# Designing a minibinder against a bacterial transcriptional regulator

A tryptophan on a loop near the end of the target chain is this site's most distinctive residue, offering both a broad ring and a hydrogen-bond donor. Around it lie a second tryptophan, prolines and several charged side chains. The target is a transcriptional regulator from Alphaproteobacteria, possibly just one domain of it, and the binder has 92 residues.

Target sequence: MEISRSQCPIATSLETIGDRWTLVLVRDLLAGKRKYSDFLDSPERITTSTLADRLNRMEQAGLVRKRAYQERPKRFEYTLTEKGEALLPTLQEICRWANHYMPETWKPPDWFMTRKPA

Starting binder: SKVEELSELIEELEEIKREAEREGASEEGKEKALDIIERVKEILKDNPEVSNKFASGLDFARSAIKNVGAAPEYIEGLIDVVKKAREKVRNQ

In silico complex, binder last:
């Protein structure tokens, strides 16, 4: 069991989603990205080593599941779990906050902002 | 002008959306929408302020259309991003 610095749900959640990449990858998965090459295409330009580390941590945290689609070399597809999908409202609120206080950020489309978790 | 070029692409996207509303998402509509995204990027490439601001929004729209399909709501989301990029170009 991973114990955060306290029993605070904010502090505890940051041990899983508090880095620069995890929520960006959740965004990408919600937009249908599944394979390594899909994630590497994102404009934030995640490195291969960081992507590998983050996807592994997300799997261990129960945010994604992976499925092998090739064995030599072994390659995986990733999808969000129910736990991972449940981060959608969190992302929507981050976007609202960012769009209000940092108006240079682009505004997500209505389909994303009104979407409900599966 | 860049504004006129973007306006023409918005009109093409509106037509794709209307076709998807009448007949459902199609592979042809998806291919056209993805082509339009690349043409938007080309129009904006010499304007790094606008290009950089909308890169993630265009990538998000492209991913939804490519990976899920050219449903009307995804095309509408792309139209919205391109309209906002056009306004930014217009105001420079």
């Amino acid at each position: 069991m991973e114990i955060s610095r306290s029993q605070c749900p904010i502090a505890t959640s940051l041990e899983t989603i508090g880095d620069r990449w995890t929520l960006v990858l959740v965004r990408d998965l919600l937009a249908g990205k599944r394979k390594y090459s899909d994630f590497l295409d994102s404009p934030e330009r995640i490195t291969t080593s960081t992507l590998a580390d983050r996807l592994n941590r997300m799997e261990q945290a129960g945010l994604v599941r992976k499925r092998a689609y090739q064995e030599r070399p072994k390659r995986f597809e990733y999808t969000l779990t129910e736990k991972g999908e449940a981060l959608l409202p969190t992302l929507q609120e981050i976007c609202r906050w960012a769009n209000h206080y940092m108006p240079e950020t682009w505004k997500p489309p209505d389909w994303f902002m009104t979407r409900k978790p599966a | 002008s860049k504004v006129e070029e973007l306006s023409e692409l918005i009109e093409e996207l509106e037509e794709i959306k209307r076709e998807a509303e009448r007949e459902g998402a199609s592979e042809e509509g998806k291919e056209k929408a993805l082509d339009i995204i690349e043409r938007v990027k080309e129009i904006l490439k010499d304007n790094p302020e606008v290009s950089n601001k909308f890169a993630s929004g265009l990538d998000f729209a492209r991913s939804a259309i490519k990976n899920v399909g050219a449903a009307p709501e995804y095309i509408e989301g792309l139209i919205d991003v391109v309209k906002k990029a056009r306004e930014k170009v217009r105001n420079q």

The binder faces the site with helices 3 and 4, and its F60 rests against the target's R27, A31, W106, P109, W111 and F112. All structures and binding effects here come from computation, with nothing measured. Each design changes the current lead, initially the starting binder, and is compared with it.

## 1. D59S+A64K+D80K

On binder helix 3, D59 forms a salt bridge with target K33, while A64 touches target W111 and shares a backbone hydrogen bond with target A31. D80, on helix 4, has no steady partner.

Predicted affinity falls sharply, and no reliable bound arrangement emerges. Losing the salt bridge or crowding a lysine into the alanine's space could be responsible, but the changes cannot be separated.

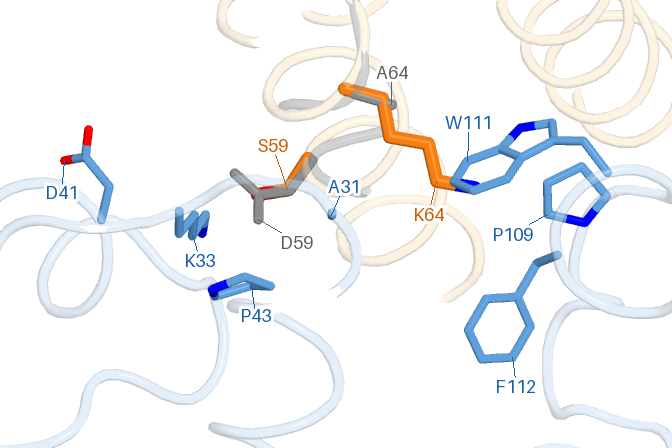
D59S and A64K, overlaid on the earlier design's pose near target A31, K33 and W111, with old side chains gray, new ones orange and target residues blue. Dashes in these pictures mark polar contacts in a single prediction; the discussion ignores those that don't recur across predictions.

## 2. S56G

The binder's S56, on helix 3, lies against target W106 and hydrogen-bonds to it.

Computed binding goes down, and the binder's placement becomes uncertain. Glycine lacks the hydroxyl and tends to loosen helices, and either could matter.

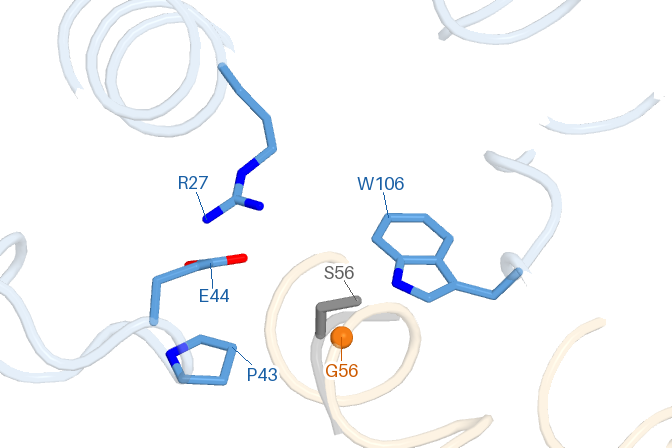
S56G near target R27, P43, E44 and W106.

## 3. Y74L

From binder helix 4, Y74 leans on target W111.

Leucine here is predicted to be damaging, and the model finds no convincing pose. It is hydrophobic, but probably a poor substitute for tyrosine's broad ring.

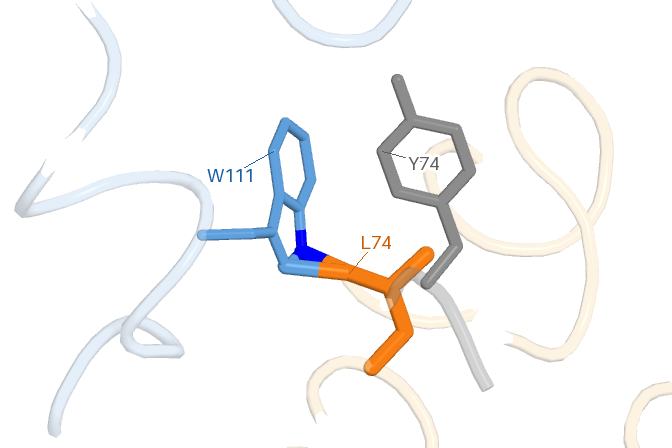
Y74L beside target W111.

## 4. F54H+R62K

Both positions are on binder helix 3. F54 touches target W106, and R62 sits near the similarly charged target K33.

The pair is predicted to be tolerated, with no clear gain, so the lead stays. H54 has no steady contact, while K62 forms a salt bridge with target D41. The effects may cancel, or both may be small.

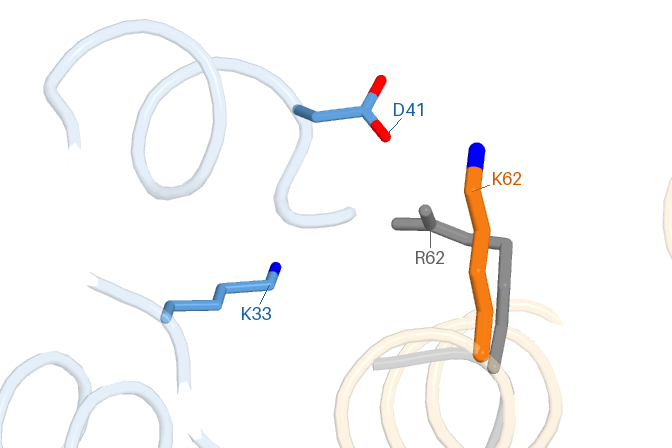
R62K with target K33 and D41.

## 5. S63A+V68N

Further along binder helix 3, S63 sits against target A31 and K33, and V68 just grazes A31.

Predicted affinity rises sharply, making this the current lead. The new residues keep much the same contacts, and binder K66 gains a salt bridge with target D38. Alanine favors helices and avoids burying a hydroxyl, a plausible benefit, though neither change is tested alone.

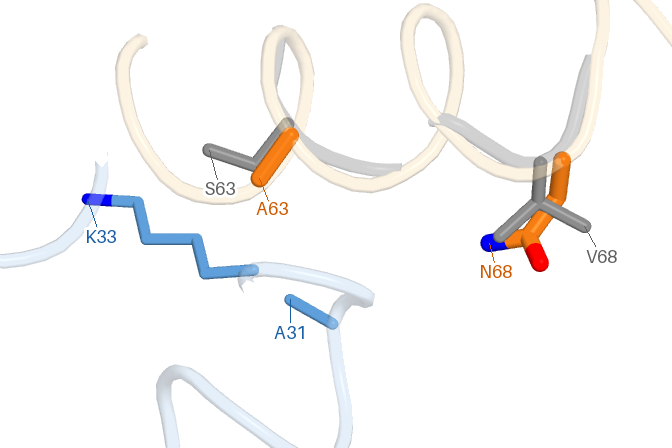
S63A and V68N near target A31 and K33.

## 6. K84Q

The binder's K84, on helix 4, only brushes target K107.

Computed binding goes up by a wide margin, and Q84 is carried forward. It lies along K107 and hydrogen-bonds to its backbone. A neutral amide probably suits this spot better than a second positive charge. The gain comes despite losing the binder's K66 salt bridge and the contacts of A63 and A64 with target A31.

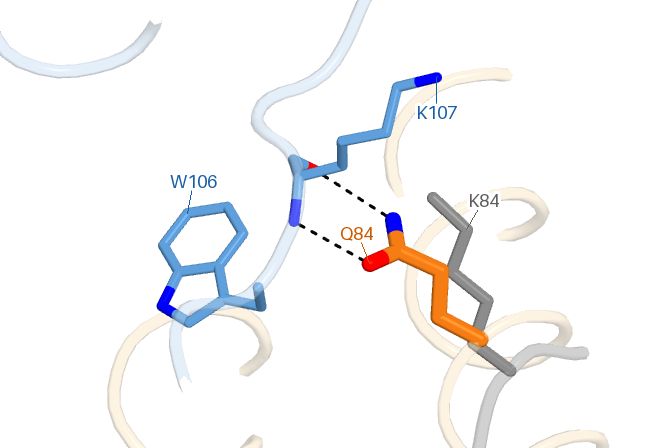
K84Q beside target W106 and K107.

## 7. S56L

In the current lead, binder S56 still hydrogen-bonds to target W106.

With leucine, predicted affinity falls. L56 touches target P43 and W106 but cannot make that bond, and binder Q84 loses its own bond to target K107. Extra hydrophobic contact apparently does not make up for them.

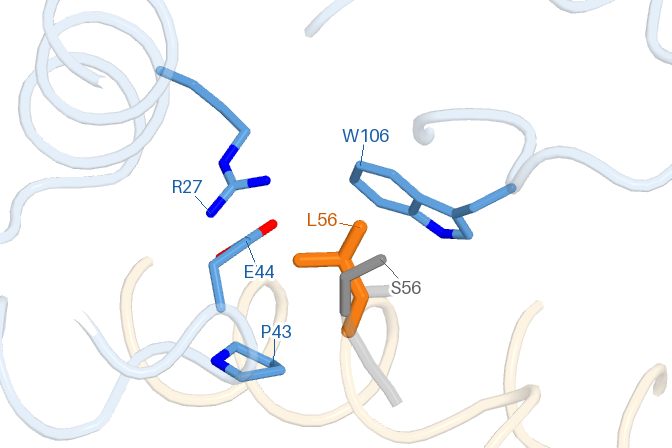
S56L between target P43 and W106.

## 8. Y74V+D80T

On binder helix 4, Y74 rests on target W111, and D80 now skims target K107 and P108.

This combination is predicted to be damaging. V74 hardly reaches the tryptophan, and T80 has no steady partner. Losing the ring fits the Y74L result, although D80T may contribute.

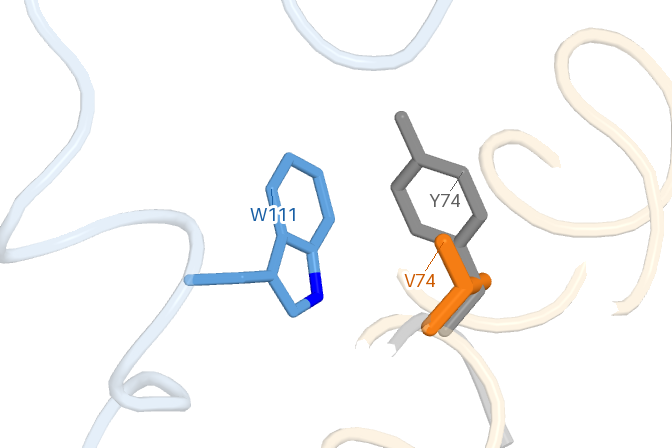
Y74V next to target W111.

## 9. I37V

I37 lies on binder helix 2, with no lasting target contact.

Computed binding holds level, and the change is not kept. A few contacts appear along helix 3, but valine itself stays clear of the target, which probably explains the indifference.

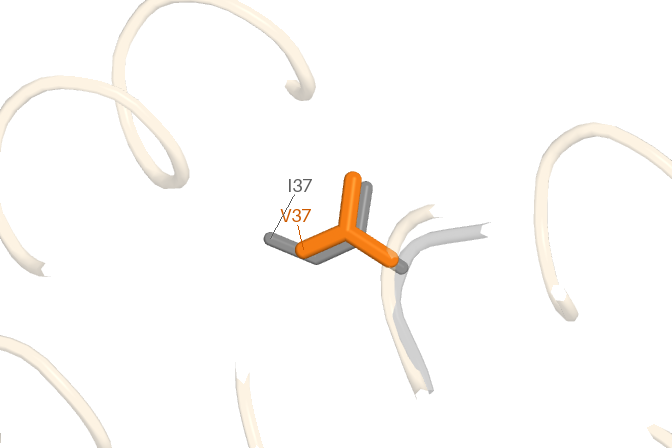
I37V, with no target residue close enough to draw.

## 10. K53A+N68M+V81I

On binder helix 3, K53 touches target E104 and hydrogen-bonds to the backbone of target P103, while N68 grazes target A31. V81, on helix 4, meets target W106.

The trio is predicted to be advantageous and becomes the current lead. A53 gives up the lysine's contacts, I81 stays on W106, and M68 reaches both A31 and target W111. Binder N67 also gains a hydrogen bond to the A31 backbone. Methionine's flexible, nonpolar chain may fill space by the tryptophan, but the credit belongs to the set.

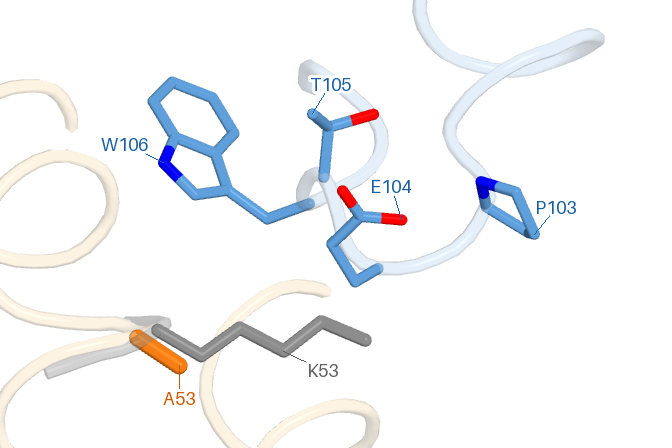
K53A near target P103, E104 and W106.

## 11. F54V+F60M+A64Q

These changes all lie on binder helix 3. F54 touches target W106, A64 touches target W111, and F60 nestles between those tryptophans.

Predicted affinity falls steeply. V54 loses its contact, and M60 no longer reaches target A31 or P109. Q64 keeps W111 and makes a backbone bond with A31, but binder M68 loses both. Poorer filling of the F60 pocket is a likely contributor, though it is not isolated.

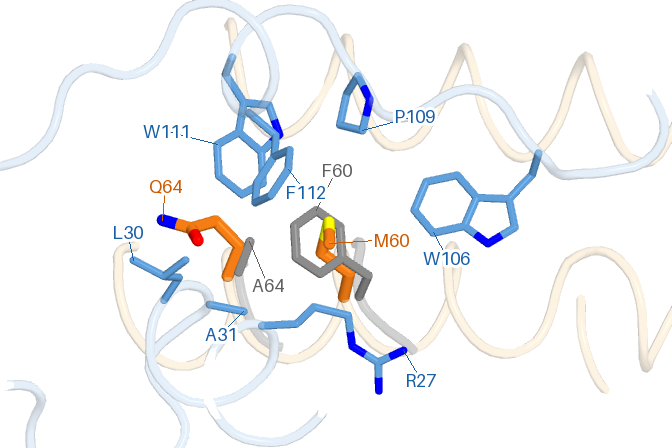
F60M and A64Q among target R27, A31, W106, P109, W111 and F112.

## 12. D59E+E73K

Binder D59 pairs with target K33, close to the acidic target D28 and D41. E73, on binder helix 4, touches target W111.

Both changes together are predicted to be tolerated, leaving the lead in place. E59 preserves the salt bridge and K73 still touches W111, suggesting that charge matters little at position 73.

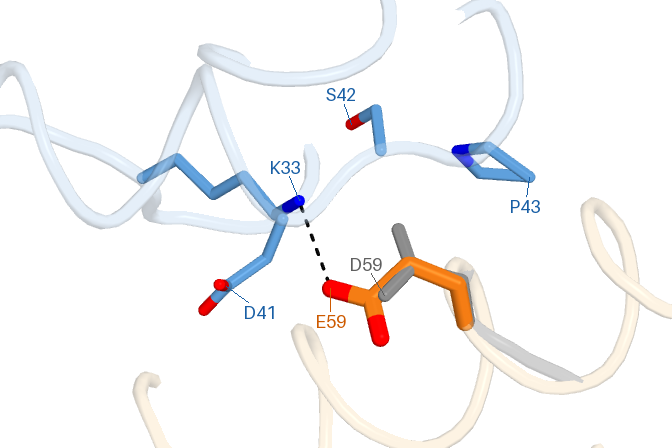
D59E with target K33, D41 and P43.

## 13. S56Y+G57E+Y74H

Binder S56 hydrogen-bonds to target W106, neighboring G57 barely meets that residue, and Y74 lies against target W111.

Computed binding goes down dramatically. Y56 and E57 both press on W106 and H74 still touches W111, but the serine's bond is gone. Crowding at W106 is plausible, as is a cost from the smaller, more polar ring at 74.

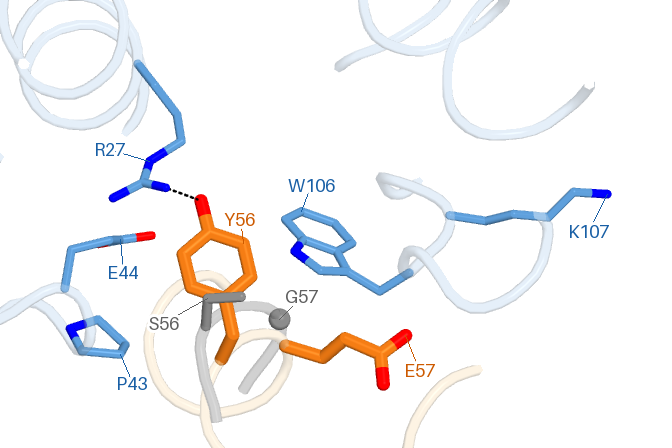
S56Y and G57E near target P43, W106 and K107.

## 14. S56N+N67Y

Here binder S56, the partner of target W106, changes along with N67, which hydrogen-bonds to the backbone of target A31 and G32.

Predicted affinity falls. N56 bonds to target R27 and E44 instead, while Y67 lies across target G32 and K33 and bonds to D38. The new hydrogen bonds seem worth less than those they replace.

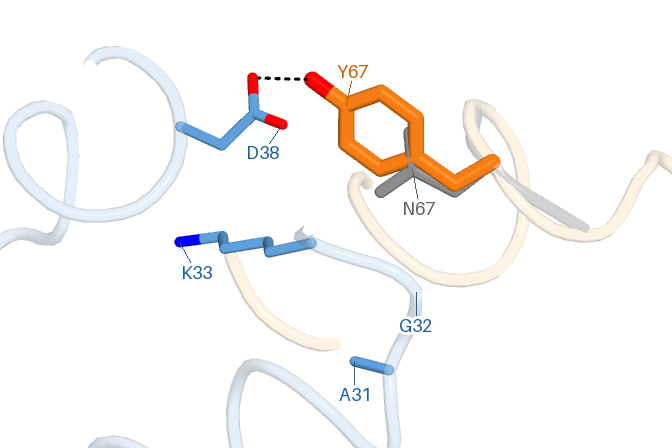
N67Y beside target A31, G32, K33 and D38.

## 15. E73S

Binder E73 rests against target W111.

Computed binding is essentially unchanged, and the lead stays. Serine scarcely reaches the ring, so this contact probably contributes little.

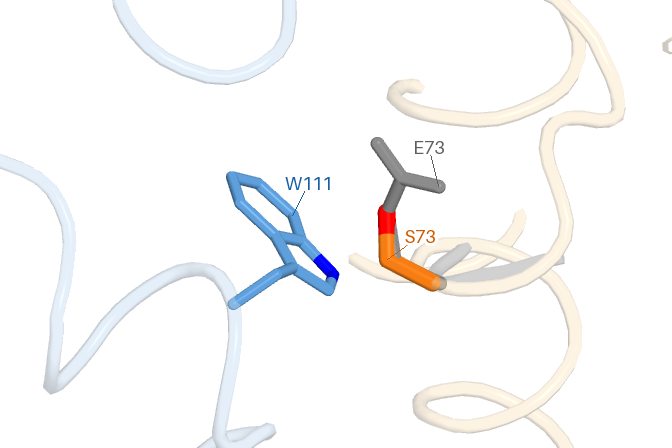
E73S near target W111.

## 16. A53N+D59N+G77S

Binder A53 grazes target W106, and D59 holds the salt bridge to target K33. G77, on binder helix 4, lightly meets target P109 and W111.

The set is predicted to be severely damaging. N53 remains peripheral, N59 hydrogen-bonds to K33 and the backbone of target D41, and S77 presses on P109 and bonds to W111. The lost charge pair or crowding at 77 could explain the drop.

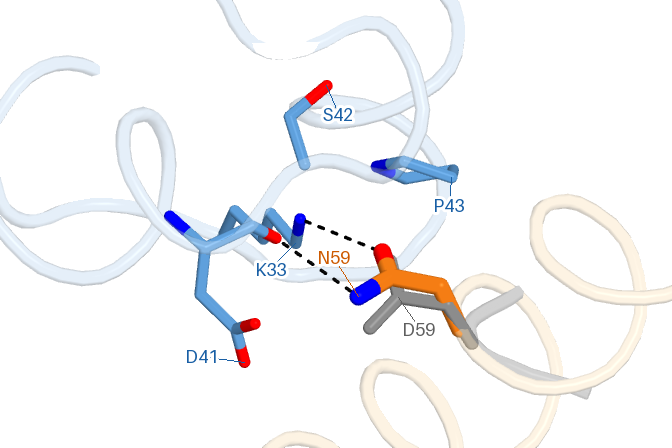
D59N with target K33, D41 and P43.

## 17. G57P

G57 sits within binder helix 3, just within reach of target W106.

Proline makes computed binding go down. It touches W106, but binder F54 and I81 lose their contacts with that residue. Lacking a backbone NH, proline may distort the helix.

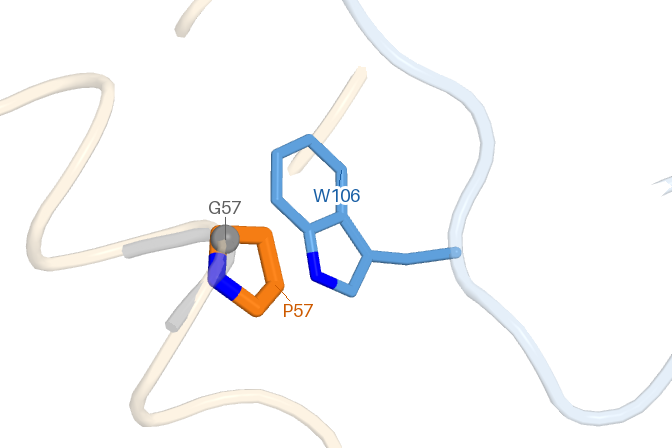
G57P against target W106.

## 18. A63V

The binder's A63 lies against target K33.

Predicted affinity falls with valine. V63 also touches target A31 and G32, while binder N67 loses its bond to the A31 backbone. The branched side chain is probably too bulky for this close approach.

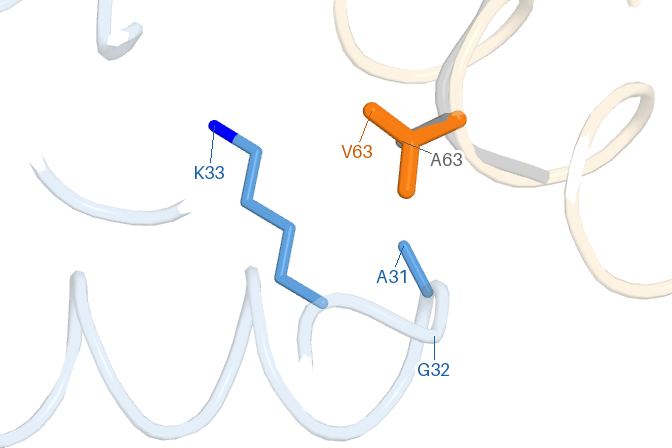
A63V beside target A31, G32 and K33.

## What this target wants

The best design overall is design 10, which carries K53A, S63A, V68M, V81I and K84Q. Its modelled interface is confident, and its predicted affinity is far above the starting binder's.

Final binder: SKVEELSELIEELEEIKREAEREGASEEGKEKALDIIERVKEILKDNPEVSNAFASGLDFARAAIKNMGAAPEYIEGLIDIVKQAREKVRNQ

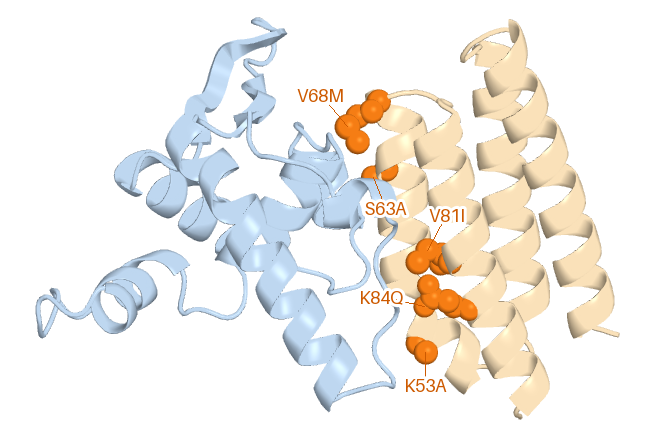
The final complex, with the target pale blue, the binder pale orange and side chains that differ from the start as orange spheres.

The predictions favor aromatic and nonpolar binder side chains around the target's W106 and W111: F60 between them, Y74 and M68 on W111, and I81 on W106. They also favor well-placed polar groups, namely S56 bonding to target W106, an acid at 59 facing target K33, N67 on the backbone of target A31 and G32, and a neutral Q84 beside target K107. Single changes support S56, Y74 and Q84, while the other preferences rest on contacts and combined changes.

Binder position 63 appears to need a small residue, and 57, 64 and 77 may as well, whereas 37 and 73 look permissive. The predictions argue against replacing S56 or Y74, putting proline at 57, or adding bulk just to gain contacts.